Designing a minibinder against a bacterial restriction endonuclease

The target is a bacterial restriction endonuclease, a DNA-cutting enzyme, or possibly one domain of it.

Target sequence: MNELQELASLIKQRNQIDSLISVIINRPAIIGHTGEYIASRIFGIRLAESASHKGIDGYFTDGSLQGRSVNIKWYTKKTGLLDINPDCLPDYFLVMTGGKGSAVSSKGKTLPWCIKHVYLFDAAELVNELAARGVGIGIATSVKKDMWEQAEIYPVQRNRLFEVNEEMARQLRLFDF

Its site consists almost entirely of loops, which face a helical minibinder of 74 residues.

Starting binder: MTSEEKREEGKKLAKDYAKNPESLSQFASIIFGSEEEFNKQFQWFKEDEPDYSIKQFMVEALGDEEFDEDDILQ

Structure prediction before any mutation:
Amino acid sequence: MNELQELASLIKQRNQIDSLISVIINRPAIIGHTGEYIASRIFGIRLAESASHKGIDGYFTDGSLQGRSVNIKWYTKKTGLLDINPDCLPDYFLVMTGGKGSAVSSKGKTLPWCIKHVYLFDAAELVNELAARGVGIGIATSVKKDMWEQAEIYPVQRNRLFEVNEEMARQLRLFDF
Amino acid sequence: MTSEEKREEGKKLAKDYAKNPESLSQFASIIFGSEEEFNKQFQWFKEDEPDYSIKQFMVEALGDEEFDEDDILQ
């Protein structure tokens, strides 16, 4: 089989897999939609209408955060940068990440969609702390290591904004490849 | 500009920054709001990782999986 024939076969398989994922999540199978679905089912979030682009992906459905809004992010690697829209702040950012990555050339390698860490930021507190440190917010916002550590809820429960129980942890481990 | 328009323009500017000094200044203005903000945030990463490069910072700031350091001209 030549390389073009092999590539065509792999693309067919990928299209079939993406179609199956899209049936599960009822949206096109891109990382953002898939991450929103995973977070909604694990953390109890009712997703907002897909036409909403106001920085709010959903609302917590129970617990101490019930009714609070959330923006859900899934990054294939943790780089320390967040996309924050100051004009459309939710109550919380829920951020799922893969492992620590590097921007040094990765040609020939695709980063897997995996969940290694989950962080929950109180958005107002995050913005206030960034302002106190003199950091501008926008599509590329630097968040220092200590701020990420304070926000972590999985695999280590470092903040108390949201308790990750054993069932949630078990479900998260399904995506920890 | 929308976030997507900023990212597209940022990619163009990052591609030839080494050969065009104005490209870096314009990238900083579009993506970070100013050269001052760009430099400040870049230094935050260098404090923890002395080998962290300006190419790496630009790539990570763009947040596009299809754009990497190999896309930046020498």

The site draws on three target stretches: T76 to D83, K100 to L111, and G134 to K145. Every structure and every effect on binding described here is predicted by computation, not measured.

Each variant is made from the reference, the best design so far, and compared with it. Edits carry forward only when a variant becomes the reference. Edited residues always belong to the binder, and their contact partners to the target.

Problem: In helix 4, F57 grazes target L81 and S142, E60 rests on T79, and A61 lies near L81, I139 and A140. What do F57Y, E60R and A61N do together?

Solution: The variant is inferior by the score. It cannot be placed reliably on the target, so contacts offer no explanation.

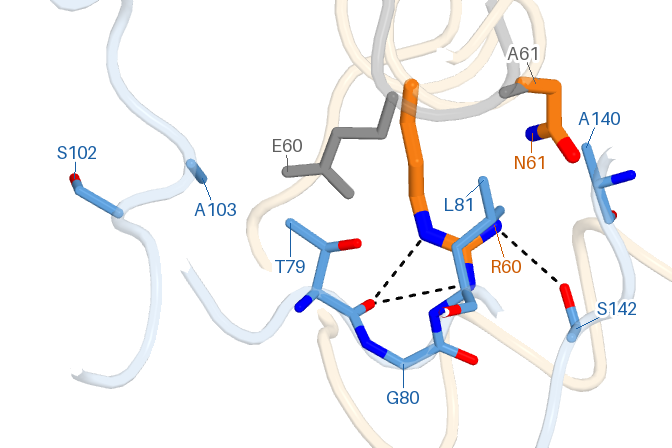
E60R and A61N near target T79, L81 and A140, with old side chains gray, new ones orange and target residues blue. The close-ups each come from a single predicted structure, whose polar contacts are dashed; the discussion ignores those that don't recur across predictions.

Problem: E37 in helix 3 hydrogen-bonds to the target's G136 backbone, and loop residue E49 forms a salt bridge with K100. How do E37Q and E49K fare?

Solution: The prediction is about level. Q37 bonds to the G134 and G136 backbones, while K49 gives up the bridge and binder D48 loses its own with K144. Gains and losses may cancel.

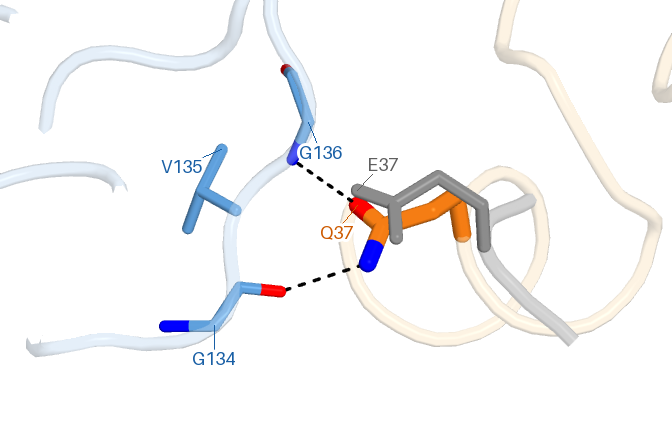
E37Q beside target G134, V135 and G136.

Problem: W44 in helix 3 covers target R133, V135, S142 and K144, and loop residue D70 meets K107. What follows from W44Y and D70Q?

Solution: Little changes by the score. Y44 keeps most of the packing and hydrogen-bonds to R133, and Q70 still meets K107, suggesting that both are adequate substitutes.

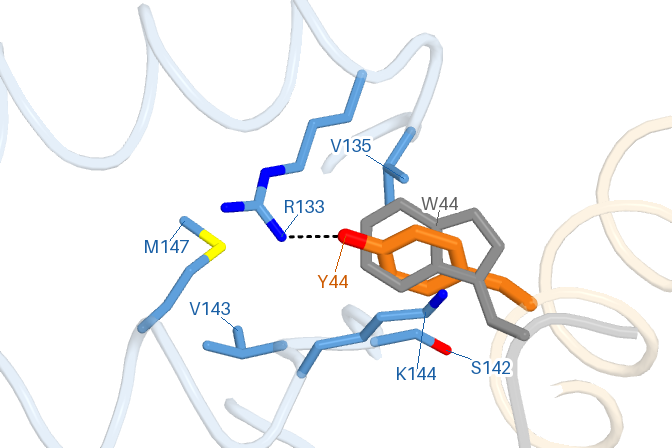
W44Y among target R133, V135, S142 and K144.

Problem: S3 in helix 1 only brushes target I139. What happens with S3L?

Solution: It comes out behind in the prediction, with no dependable placement. Leucine may be too bulky here, though no contacts confirm this.

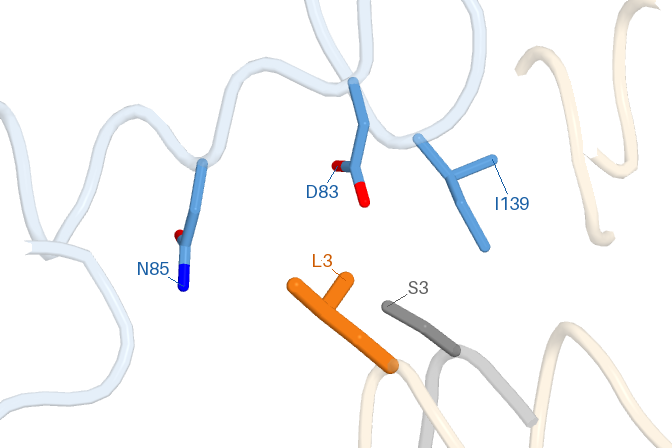
S3L near target D83, N85 and I139.

Problem: R7 in helix 1 pairs with target D83 and leans on I139, while W44 spans R133, V135, S142 and K144. What about R7L with W44Q?

Solution: The result is roughly a tie. L7 retains only I139, and Q44 only K144. The D83 salt bridge and the large ring both seem dispensable in this setting.

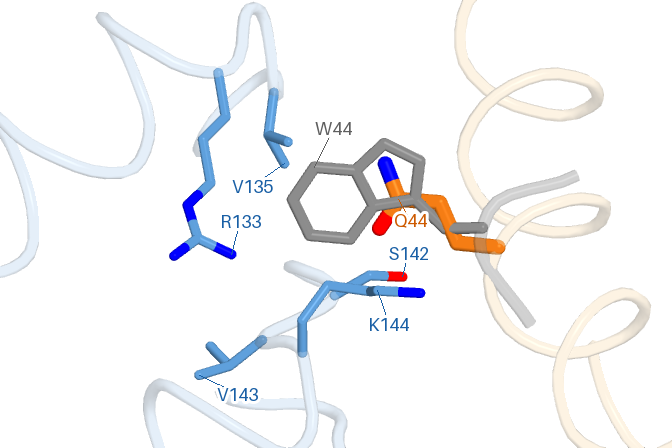
W44Q beside target V135, S142 and K144.

Problem: F45 in helix 3 sits against target G80, L81 and S142. How does F45L compare?

Solution: It is far superior by the score and becomes the reference. L45 touches the same residues, while binder D48 gains packing against K144 and K145, and binder E65 bonds to the T76 backbone. The smaller hydrophobic side chain probably lets the surrounding surfaces settle closer.

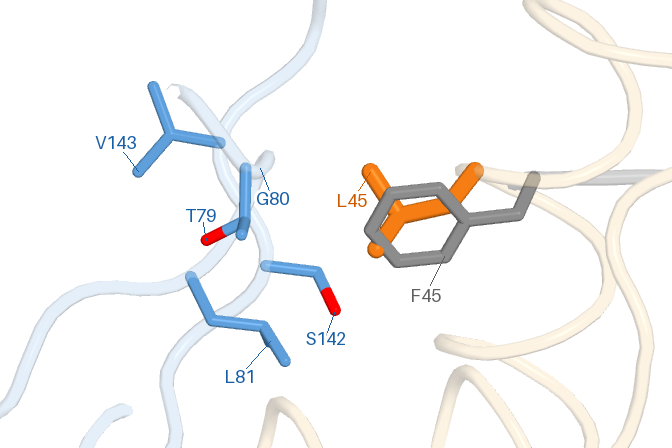
F45L against target G80, L81 and S142.

Problem: Loop residue E49 makes a salt bridge to target K100. What is the effect of E49D?

Solution: The variant scores about the same. The shorter aspartate has no lasting target contact, so this bridge seems to contribute little, as is common for charge pairs exposed to water.

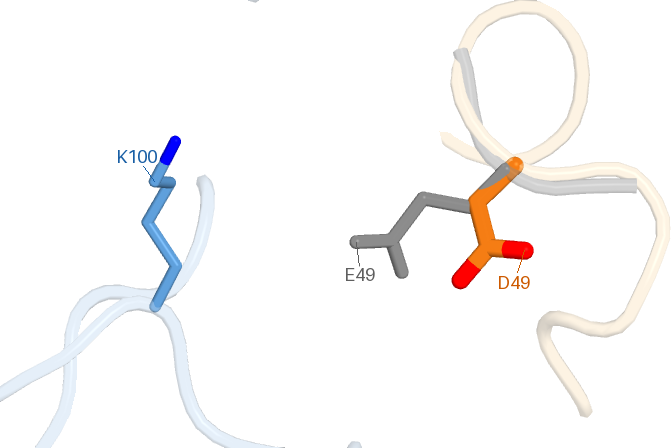
E49D with target K100.

Problem: E37 bonds to the target's G136 backbone, and F57 now lies against L81. Where do E37F and F57I leave the design?

Solution: Far behind in the prediction, and without a trustworthy placement. Phenylalanine's side chain cannot make that hydrogen bond, and isoleucine may disturb the packing of helix 4, but neither edit is isolated.

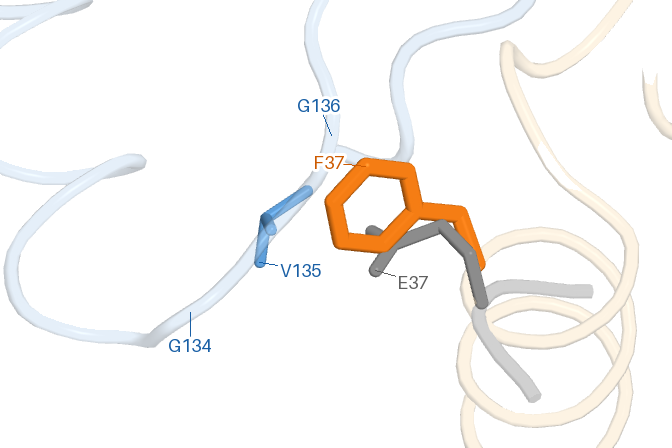
E37F near target G134, V135 and G136.

Problem: Q56 in helix 4 skims target K77 and A103, and loop residue D68 skims S106 and K107. What comes of Q56V and D68T?

Solution: The pair comes out ahead in the prediction, giving a new reference. V56 nestles against A103, V104 and S105. Binder Y52 and S53 also engage A103, the latter backbone to backbone, and binder E60 reaches K77. Since T68 remains peripheral, valine's fit to this partly nonpolar loop is the likelier cause, though it is not tested alone.

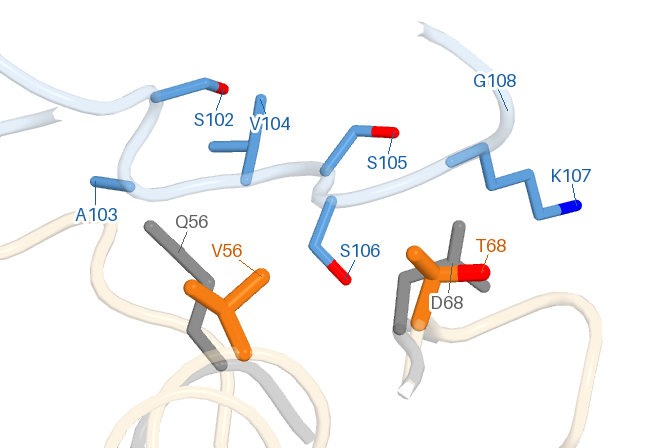
Q56V and D68T along the target loop from S102 to G108.

Problem: W44 now contacts target L130, R133, V135, S142 and K144. What does W44V do?

Solution: This variant is superior by the score and takes over as the reference. V44 touches just S142 and K144, while the backbone of binder Q41 gains a hydrogen bond to S142. A compact side chain may help helix 3 seat itself, although the earlier tyrosine and glutamine, in another background, brought no gain.

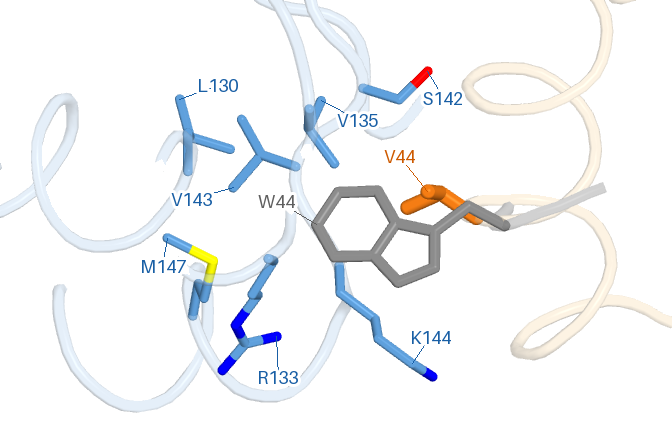
W44V amid target L130, R133, V135, S142 and K144.

Problem: E47 in helix 3 pairs with target K144, V56 covers A103 to S105, and loop residue E65 hydrogen-bonds to T76. How do E47D, V56Q and E65D perform?

Solution: They finish about even with the reference. D47 and D65 keep only faint contact, and binder Y52 and S53 release A103. New contacts may compensate: Q56 bonds to the S102 backbone, and binder E69 meets S105. Valine is apparently not the only workable residue at 56.

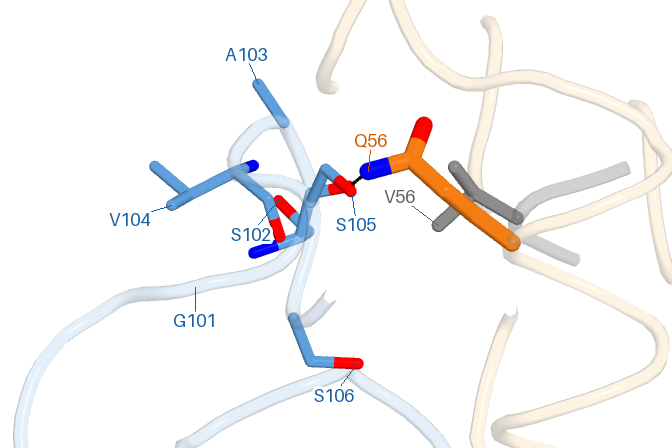
V56Q beside the target loop from G101 to S106.

Problem: R7 engages target D83 and I139, Q41 in helix 3 hydrogen-bonds to G136 and S142, and E65 bonds to T76. What results from R7K, Q41A and E65D?

Solution: By the score, the variant is inferior. K7 and D65 keep their partners, but A41 retains only its backbone bond to S142, and binder E37 loses G136. Removing glutamine's amide, which can both donate and accept hydrogen bonds, is the likeliest cost.

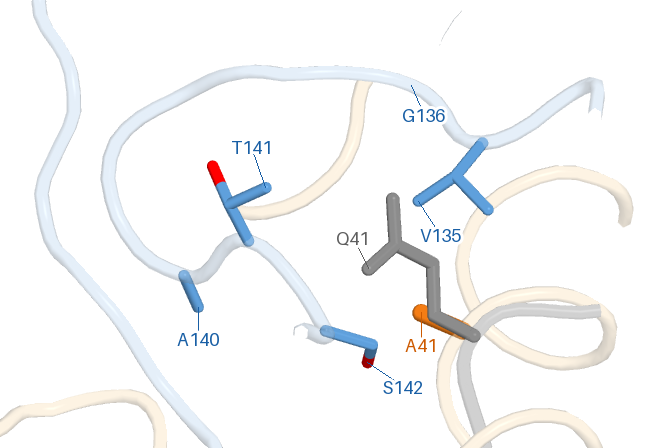
Q41A near target G136, T141 and S142.

Problem: S3 brushes target I139, F32 in helix 2 rests on A140, and E65 bonds to T76. What do S3A, F32Y and E65D bring?

Solution: The variant comes out ahead in the prediction and is the new reference. A3 settles against I139, Y32 adds a hydrogen bond to the A140 backbone, and D65 keeps T76 while reaching L111. Each small change adds a plausible benefit, so the credit cannot be assigned to one.

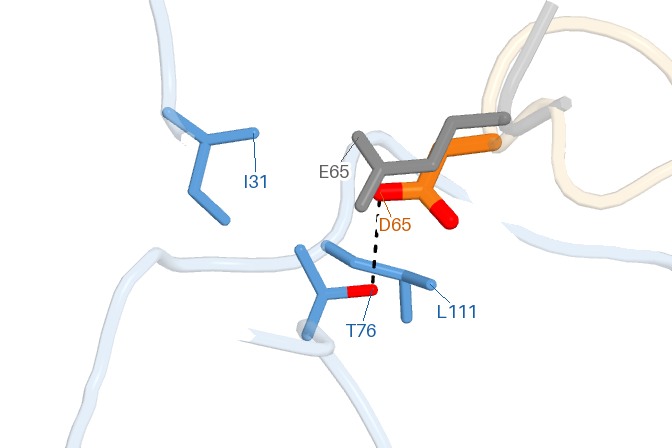
E65D with target residues I31, T76 and L111.

Problem: Y32 bonds to target A140, Q41 bonds to G136 and S142, and T68 grazes S106. How does the design respond to Y32F, Q41A and T68D?

Solution: It is far inferior by the score. The side-chain hydrogen bonds at 32 and 41 vanish, as does binder E37's bond to G136, while D68 stays marginal. Losing these links to the target backbone probably outweighs a new salt bridge from binder D70 to K107.

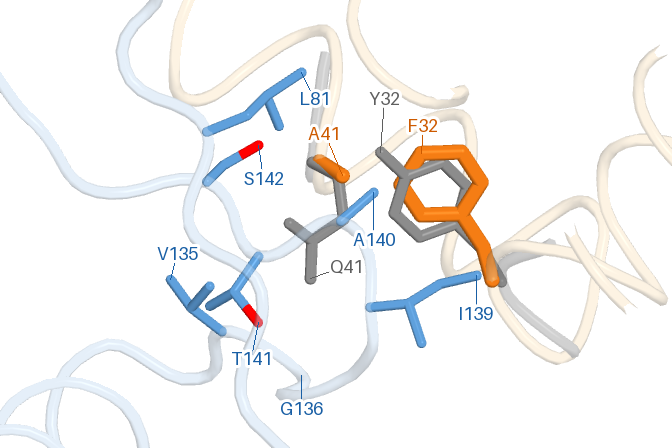
Q41A and Y32F around target G136, A140 and S142.

Problem: E37 bonds to target G136, L45 fits against G80, L81 and S142, and E60 touches T79 and forms a salt bridge with K77. What of E37F, L45Y and E60Q?

Solution: The prediction puts them behind. F37 finds no stable partner, Y45 keeps only L81, and Q60 only T79. A poor fit for rings at 45 would agree with F45L, but the lost polar contacts may also matter.

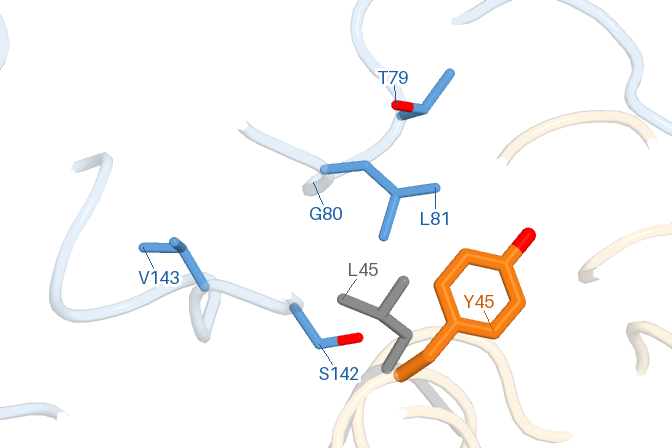
L45Y beside target G80, L81 and S142.

Problem: Loop residue S53 shares a backbone-to-backbone hydrogen bond with target A103. What does S53E change?

Solution: The variant falls far behind in the prediction. E53 makes no persistent contact, the binder shifts, and helix 1 loses its contacts with D83 and I139. A close backbone approach may leave no room for a long, charged side chain.

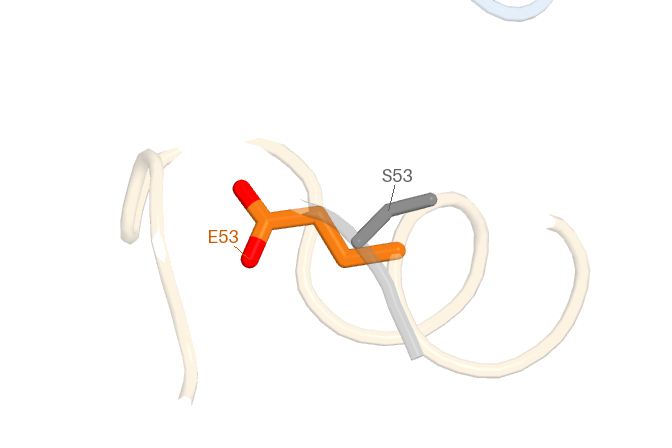
S53E, with the old binder laid onto the new pose and no target residue near enough to draw.

Problem: E60 contacts target K77 and T79, while A61 scarcely reaches L81, I139 and A140. How do E60I and A61W turn out?

Solution: Together they are inferior by the score. I60 lies against T79 and L81, and W61 against L81, I139 and A140. However, the K77 bridge disappears, binder Y32 loses its A140 packing, and binder K40 its bond to G134. The lost charge or crowding by tryptophan could be responsible.

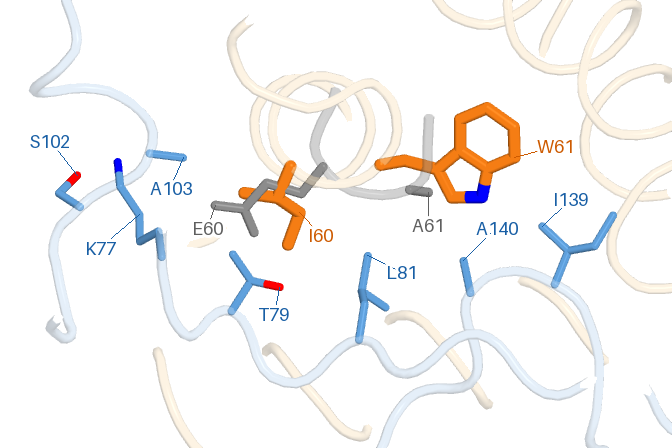
E60I and A61W among target K77, T79, L81, I139 and A140.

Problem: K6 in helix 1 leans on target I139, and E60 engages K77 and T79. What happens with K6T and E60N?

Solution: This variant comes out far behind in the prediction. Neither new residue maintains target contact, and binder E69 loses its S105 bond and K107 packing. Both shorter side chains may lack the necessary reach, and asparagine also lacks a charge to pair with K77.

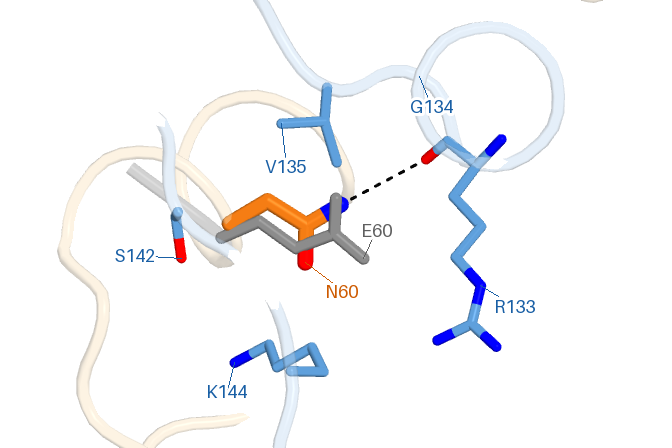
E60N, with the old binder laid onto the new pose, near target R133, V135, S142 and K144.

The best design overall carries S3A, F32Y, W44V, F45L, Q56V, E65D and D68T. It is far superior to the start by the score, and its interface is predicted with confidence.

Final binder: MTAEEKREEGKKLAKDYAKNPESLSQFASIIYGSEEEFNKQFQVLKEDEPDYSIKVFMVEALGDDEFTEDDILQ

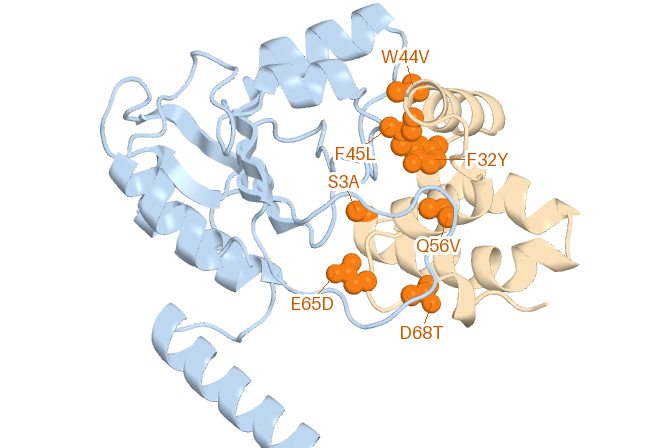
The whole final complex, with the target pale blue, the binder pale orange and side chains that differ from the start as orange spheres.

The predictions favor compact nonpolar side chains against this target's loops. The clearest cases are binder L45 on G80, L81 and S142, and binder V44 on S142 and K144. Binder V56 on A103 to S105 and A3 on I139 fit the pattern, with less direct evidence.

They also favor hydrogen bonds to the target backbone: from an amide at binder position 41 to G136 and S142, a tyrosine at 32 to A140, a polar residue at 37 to G136, and the backbone of a small residue at 53 to A103. Glutamate at 60, facing target K77, appears worth keeping, since every variant replacing it falls behind, though always with other edits. The salt bridges to target D83, K100 and K144 look more negotiable.

The predictions discourage leucine at binder position 3 and glutamate at 53, along with rings at 45. With less certainty, they also discourage phenylalanine at 37, alanine at 41 and larger residues at 61.